Scientist: The target is a bacterial glutathione peroxidase: MTLYDIPLQTLTGEPTTLGELSGKAVLIVNVASKCGLTNQYLGLEAIHERYAERGFAVVGFPCNQFGGQEPGSAEEIQTFCSTSYGVTFPMMAKVEVNGPGRHPLYTELVTTADAAGEAGDIQWNFEKFLLDPAGKAVARFRPTTTPEDAAVIAAIEAALPA

The starting minibinder is: SMSVEELRRLAKEIIDEHERRHGPSNLVQILSNALPDDQLKPDFVRFLMTQVKDPDEKELLERILKVAEEIQRVKEAQ

Co-folded model of the target and the binder:
Amino acid sequence: MTLYDIPLQTLTGEPTTLGELSGKAVLIVNVASKCGLTNQYLGLEAIHERYAERGFAVVGFPCNQFGGQEPGSAEEIQTFCSTSYGVTFPMMAKVEVNGPGRHPLYTELVTTADAAGEAGDIQWNFEKFLLDPAGKAVARFRPTTTPEDAAVIAAIEAALPA
Amino acid sequence: SMSVEELRRLAKEIIDEHERRHGPSNLVQILSNALPDDQLKPDFVRFLMTQVKDPDEKELLERILKVAEEIQRVKEAQ
Repeated sequence: MTLYDIPLQTLTGEPTTLGELSGKAVLIVNVASKCGLTNQYLGLEAIHERYAERGFAVVGFPCNQFGGQEPGSAEEIQTFCSTSYGVTFPMMAKVEVNGPGRHPLYTELVTTADAAGEAGDIQWNFEKFLLDPAGKAVARFRPTTTPEDAAVIAAIEAALPA
Repeated sequence: SMSVEELRRLAKEIIDEHERRHGPSNLVQILSNALPDDQLKPDFVRFLMTQVKDPDEKELLERILKVAEEIQRVKEAQ
């Protein structure tokens, strides 16, 4: 089983998988609307738009596990993202990213090491995983690293399909 | 006892004093963005403390943590 085969639901509840994005580099981010880092939505949207025609997408996973900062319904989350930050990238149904109820995708993702060589649990809202066009996790960025950080941009550029 | 709003104002004064002494930084921006709507939660501040190495930033976060814990305590009493 690859990351592409793991069942997902869109924010509106429709079944899907990351296989819909096969052939693209993908940045997976756990997100929240009531977090001190929530303005990162602006940078996430910017890189999504910047790289879309070169085979890249951002995918957001709402998560309420860090400070209870995503308590809203799917409708409330969708309205917030679109009206407050103009988000156009795919948003998935709310998930858990740590603990015994962790979504199977995050069970696989957390084995990815960051630049310091450390894997493990998600540390806070806005942790980022970059998948290459074959769906392999190739980089992990901790929450305070912004979407437009030079390291993130360099990793995206290296991962873009030929 | 201080209200949530008075505590937010105290946190803002602490952040602003640090910025006046040390200049703008990513940490100052993060804290300023988190201050509205009670986003300066103690567990978020503790997470930030694991991310910084500068002694002046550690001191800032220690002061902010005390305020964040008091905000949480006041809100839980309501």

Nothing here comes from an assay, as all structures and effects on binding are a model's predictions.

The first round pairs I30M with A34G in the binder. What happens?

Colleague: Both sit in helix 2, where Ile30 rests against the target's Leu37 and Thr144, and Ala34 grazes its Gly36. The pair comes out behind in the prediction, so the starting sequence remains the working design. The new residues keep the same contacts, leaving the loss unexplained, though glycine may loosen the helix.

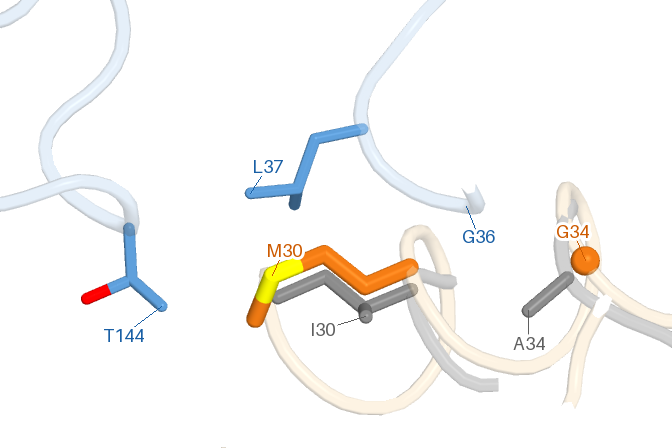
I30M and A34G beside target Gly36, Leu37 and Thr144, with old side chains gray, new ones orange and target residues blue. Here and below, any dashes link polar atoms that lie close in one sampled model; the text counts only contacts that most of the models share.

Scientist: What about F44V, in helix 3?

Colleague: Phe44 lies against the target's Gly36, Leu37 and Trp124. Valine is far inferior by the score and is dropped. No reliable bound arrangement emerges, probably because a short, branched side chain cannot cover this largely nonpolar patch as the ring does.

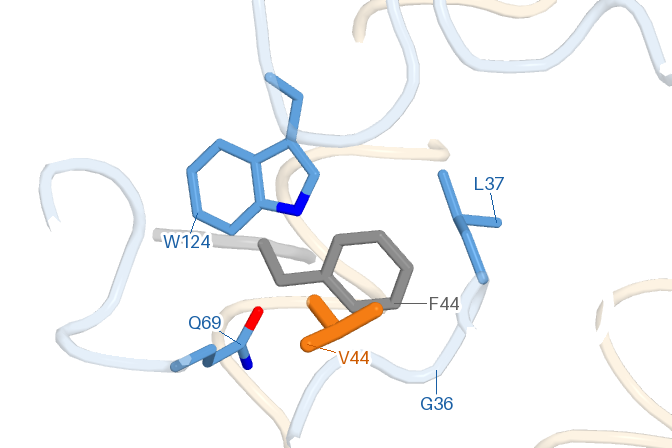
F44V near target Gly36, Leu37, Gln69 and Trp124.

Scientist: And I30L together with Q51F?

Colleague: Ile30 meets target Leu37 and Thr144, while Gln51, in helix 3, just reaches target Gln123 and Thr144. This variant comes out far behind the working design. It cannot be placed on the target with confidence, so neither mutation can be singled out.

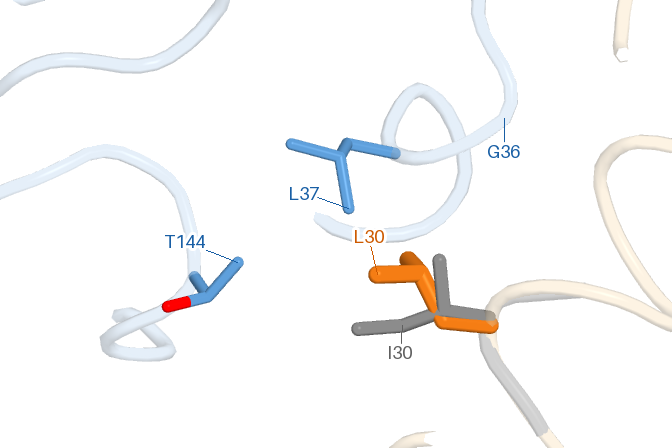
I30L overlaid on the earlier pose, with target Gly36, Leu37 and Thr144.

Scientist: How does L48Y fare?

Colleague: Leu48, in helix 3, only brushes target Thr144. By the score, tyrosine is far inferior, and leucine stays. The modelled complex becomes uncertain. Perhaps leucine supports the binder's own helix packing, which a larger ring could disturb.

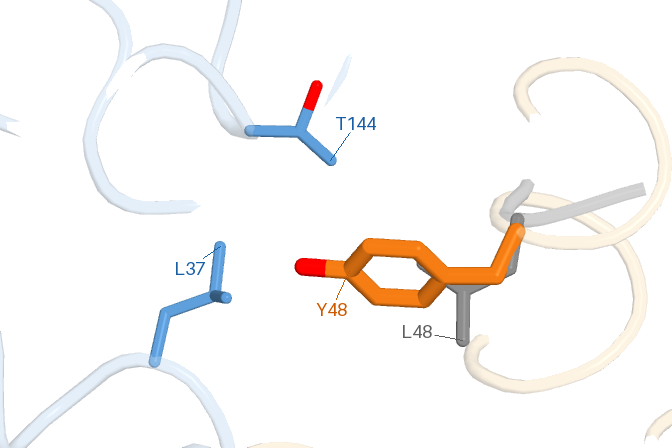
L48Y beside target Leu37 and Thr144.

Scientist: The next round makes Q29R and N33F in helix 2. What do they replace?

Colleague: Gln29 has no lasting contact with the target, and Asn33 skims its Gly36 and Asn39. The pair comes out ahead in the prediction and becomes the working design. Phe33 settles against both those residues, while Arg29 still finds no stable partner. The ring's broader surface may help, but the two mutations are not tested separately.

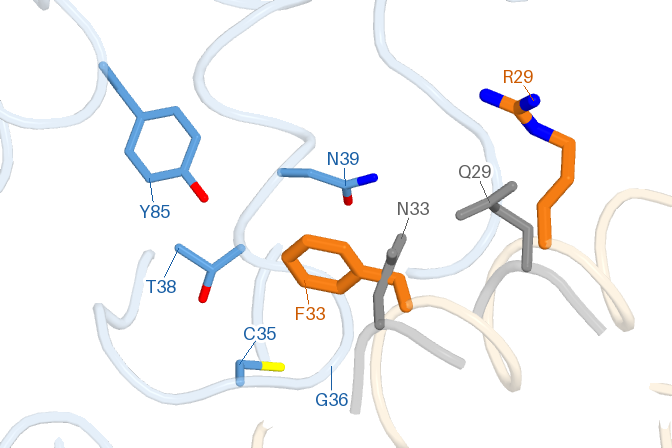
N33F and Q29R with target Gly36, Asn39 and Tyr85.

Scientist: What do D43R and F47Y do in helix 3?

Colleague: Asp43 leans on target Trp124, and Phe47 nestles among target Gln123, Trp124, Pro143 and Thr144. The result is far inferior by the score, and neither is kept. There is no dependable pose to inspect. Reversing a charge or burying a new hydroxyl could each upset the fit around that tryptophan.

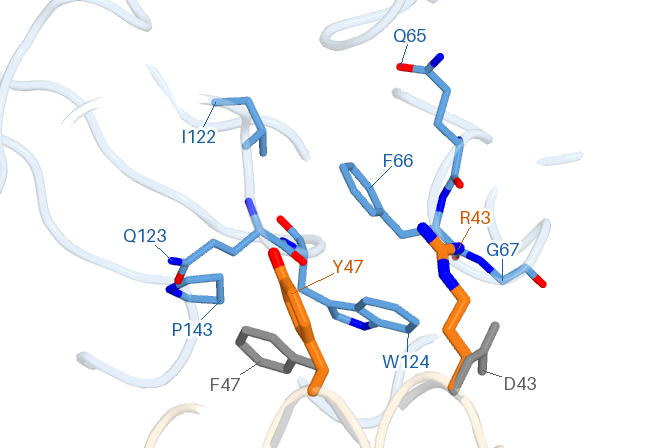
F47Y and D43R overlaid on the earlier pose, with target Gln123, Trp124 and Pro143.

Scientist: And P36R?

Colleague: The binder's Pro36, in helix 2, makes no consistent target contact. Arginine is superior by the score and joins the working design. It only grazes target Asn39, but other contacts shift. Binder Ala34 now sits against target Gly36, and binder Lys41 hydrogen bonds to the backbone of target Lys34. Meanwhile, binder Phe33 and Phe47 lose their packing against target Gly36 and Thr144, respectively. Removing a rigid proline may let the binder settle differently.

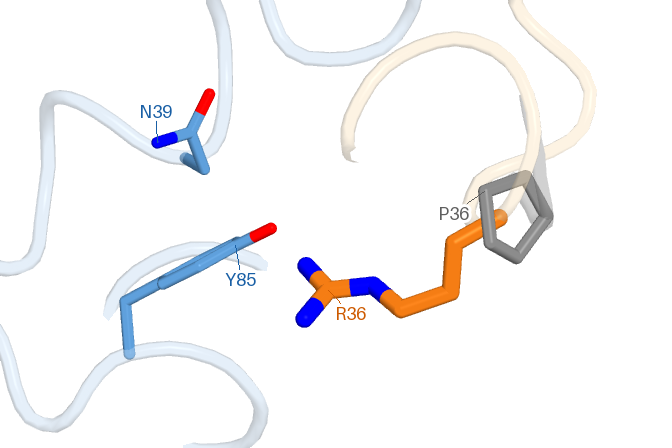
P36R near target Asn39 and Tyr85, with the old binder overlaid on the new pose.

Scientist: What comes of K41I with D43L?

Colleague: Lys41, in the loop, makes that backbone hydrogen bond, and Asp43 contacts target Trp124. The prediction puts this pair far behind, so it is discarded. Leu43 still meets the tryptophan, but Ile41 merely skims target Gly67 and Gln69. Binder Ala34 loses its packing, although binder Gln39 regains a hydrogen bond to target Gln69. Losing the lysine's bond plausibly contributes, though the leucine may cost something too.

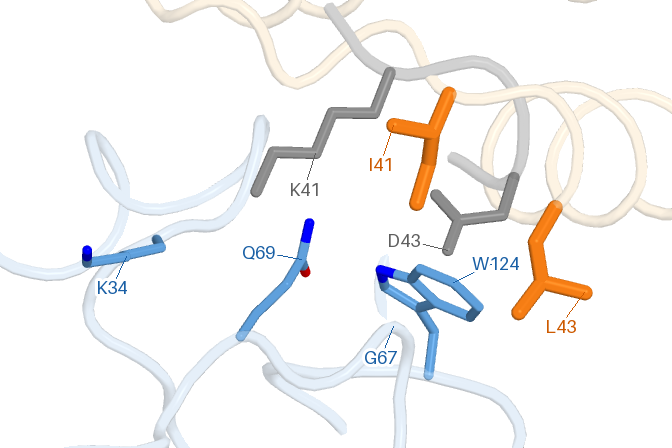
D43L and K41I with target Lys34, Gly67, Gln69 and Trp124.

Scientist: How about Q39R, in the same loop?

Colleague: The binder's Gln39 lies along target Lys34 and Cys35. Arginine is inferior by the score, so glutamine stays. Arg39 keeps both contacts and adds a hydrogen bond to the backbone of target Ser33, but binder Lys41 loses its own. The two nearby positive side chains may interfere with each other.

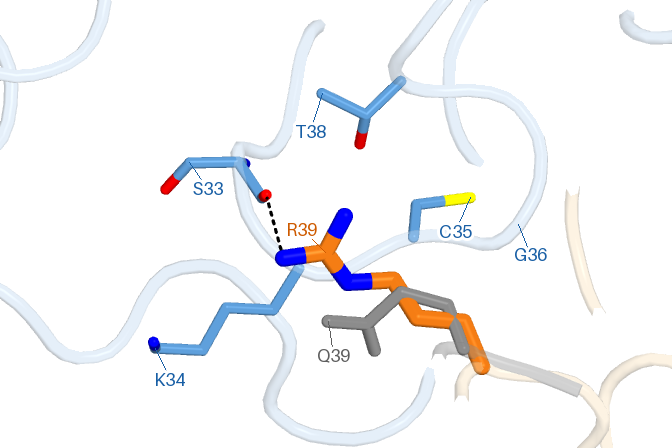
Q39R beside target Ser33, Lys34 and Cys35.

Scientist: What happens with N26K and F33N, which restores the original asparagine?

Colleague: Asn26, in helix 2, hydrogen bonds to the backbone of target Thr144, and Phe33 rests on target Asn39. Together they come out ahead in the prediction and are carried forward. Lys26 keeps the bond and also lies against the threonine, while Asn33 preserves the contact the ring made. Lysine's long carbon chain may supply useful packing, though this round cannot divide the credit.

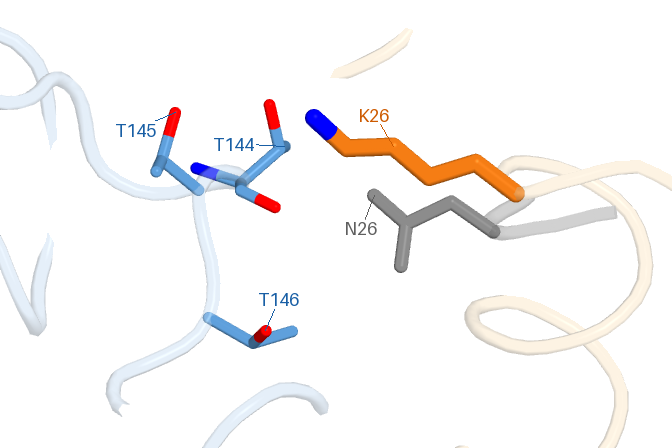
N26K with target Thr144, Thr145 and Thr146.

Scientist: And K26E combined with A34R?

Colleague: Lys26 holds target Thr144, and Ala34 sits against target Gly36. This variant is far inferior by the score and is set aside. It yields no trustworthy pose. The charge reversal may be unfavorable, or arginine may be too bulky where alanine approaches the target's backbone.

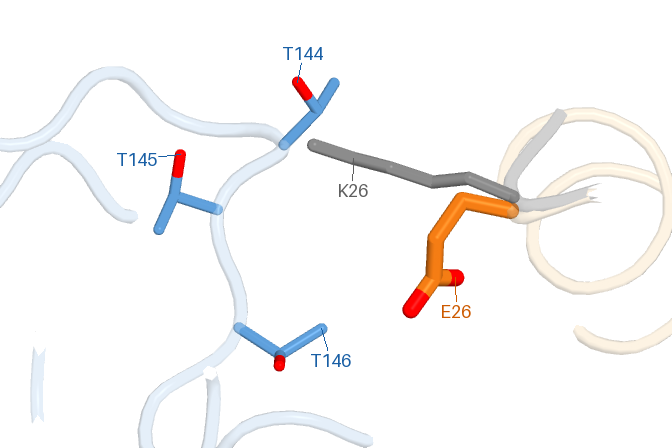
K26E overlaid on the earlier pose, with target Thr144, Thr145 and Thr146.

Scientist: What does Q51Y do alone?

Colleague: In the working design, Gln51 lightly touches target Gln123. Tyrosine comes out far behind in the prediction and is not retained. It presses against target Thr144 and hydrogen bonds to it, while binder Lys26 loses its bond to that residue's backbone. An aromatic ring here may crowd an existing contact, which would also fit the round containing Q51F.

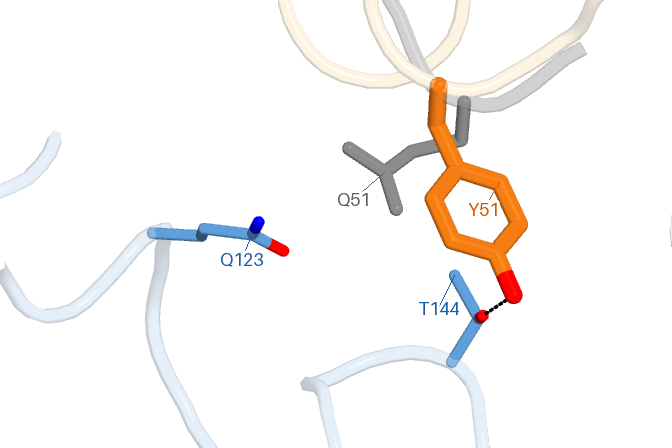
Q51Y beside target Gln123 and Thr144.

Scientist: How do A34Y and F47Q fare?

Colleague: Ala34 meets target Gly36, and Phe47 covers target Gln123, Trp124 and Pro143. By the score they are far inferior, leaving the working design unchanged. The binder adopts a different pose, with Tyr34 hydrogen bonding to target Gln123 and touching Thr144, and Gln47 against target Phe66 and Trp124. Adding bulk at one site while removing a ring at another probably undoes the original fit.

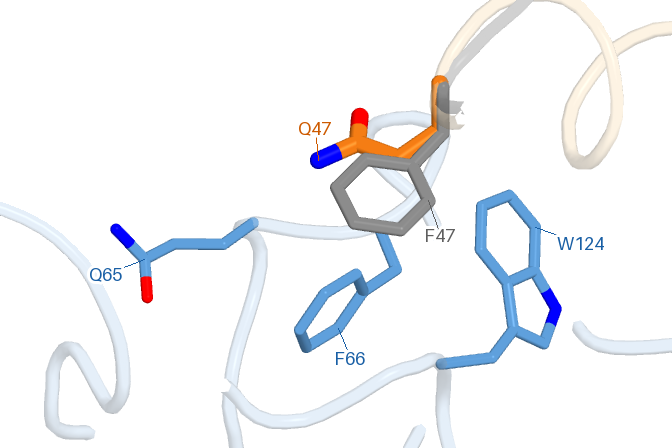
F47Q near target Gln65, Phe66 and Trp124, with the old binder overlaid on the new pose.

Scientist: What about D37R with K41A?

Colleague: Asp37, in helix 2, brushes target Asn39 and Tyr85, while Lys41 bonds to the backbone of target Lys34. The pair lands far behind in the prediction and is dropped. Arg37 hydrogen bonds to the target's Cys35 backbone and Tyr85, and rests on its Thr38. However, Ala41 only grazes target Gln69, and binder Asn33 loses its packing on target Asn39. The new bonds apparently cannot make up for what is lost.

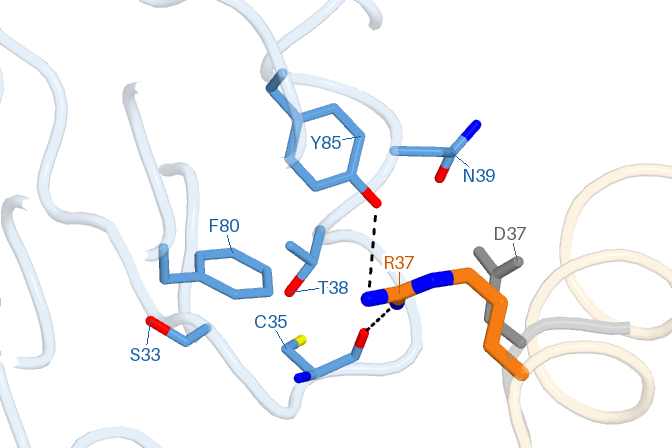
D37R with target Cys35, Thr38, Asn39 and Tyr85.

Scientist: And the round with K26A and N33M?

Colleague: Lys26 bonds to and lies against target Thr144, and Asn33 contacts target Asn39. This combination is inferior by the score, so both stay as they are. Met33 keeps its partner, but Ala26 has no persistent contact. That points to the shortened side chain at 26 as the likelier cause, without proving it.

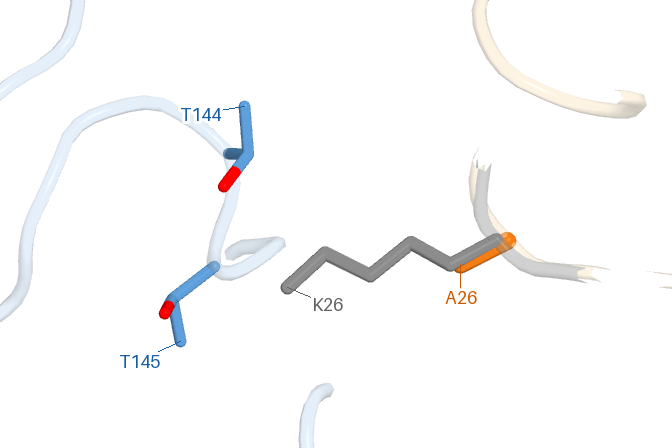
K26A near target Thr144 and Thr145.

Scientist: What does F44S give?

Colleague: Phe44 still spans target Gly36, Leu37 and Trp124. Serine comes out far behind in the prediction and is rejected. It trades that packing for a hydrogen bond to target Gln69, and binder Lys26 loses its backbone bond. As with valine, a small side chain seems unable to stand in for the ring.

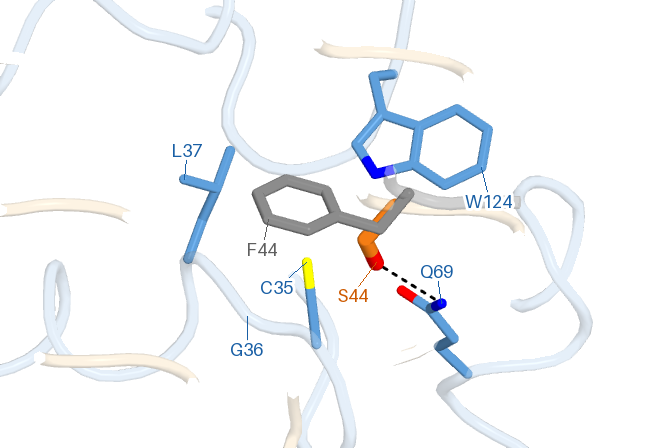
F44S with target Gly36, Leu37, Gln69 and Trp124.

Scientist: How about R36L and L48S together?

Colleague: Both old residues make only glancing contacts, Arg36 with target Asn39 and Leu48 with target Thr144. The variant is far inferior to the working design by the score. Neither replacement holds a steady contact. Binder Lys26 leaves target Thr144 for a salt bridge with target Asp149, and binder Phe44 parts from target Trp124. One or both mutated positions may help to orient the residues that do reach the target.

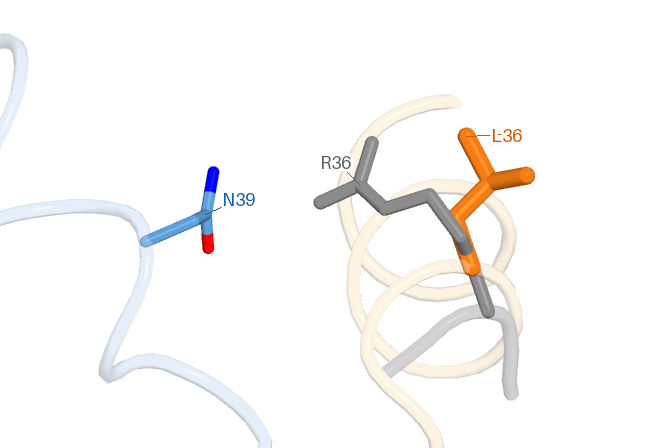
R36L beside target Asn39.

Scientist: And F47R?

Colleague: Phe47 fits against target Gln123, Trp124 and Pro143. In the prediction, arginine comes out far behind, so phenylalanine stays. No convincing bound pose appears. A flexible, charged side chain is probably a poor match for the tryptophan and proline rings at this site.

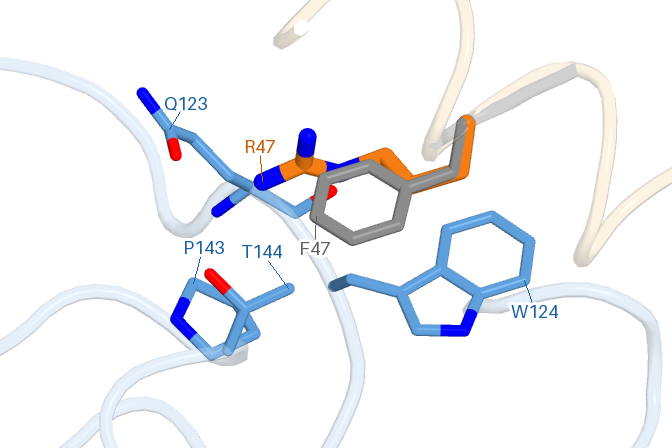
F47R overlaid on the earlier pose, with target Gln123, Trp124, Pro143 and Thr144.

Scientist: Which design is best overall?

Colleague: It carries N26K, Q29R and P36R, with position 33 back to asparagine. It is far superior to the start by the score, and its interface is predicted with confidence. Its sequence is: SMSVEELRRLAKEIIDEHERRHGPSKLVRILSNALRDDQLKPDFVRFLMTQVKDPDEKELLERILKVAEEIQRVKEAQ

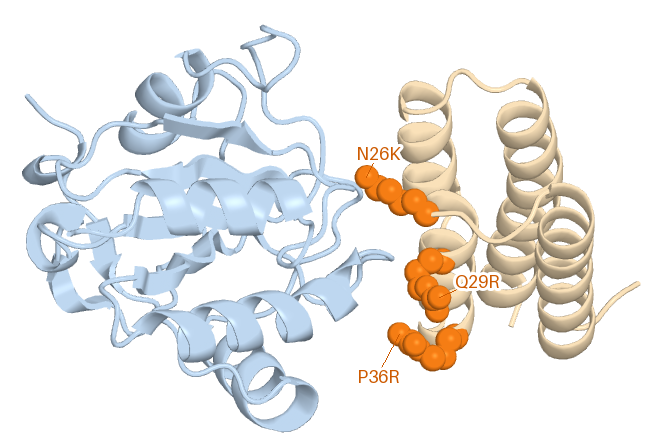
The final complex, with the target pale blue, the binder pale orange and side chains that differ from the start as orange spheres.

Scientist: So what does this target want from a binder?

Colleague: The predictions favor two phenylalanines around the target's Trp124, with binder Phe44 also covering target Gly36 and Leu37, and binder Phe47 reaching target Gln123 and Pro143. They also favor lysines at binder positions 26 and 41, hydrogen bonded to the target's backbone at Thr144 and Lys34. The binder's nonpolar Ile30, small Ala34 and polar Asn33, Gln39 and Asp43 complete the interface, although most of these are tested only in pairs. At the binder's margins, arginine is preferred to proline at 36, and leucine is worth keeping at 48.

The predictions disfavor small or charged replacements for the phenylalanines, and aromatic rings at binder positions 48 and 51. They also count against new hydrogen bonds that come at the expense of ring packing or the two existing bonds to the target's backbone.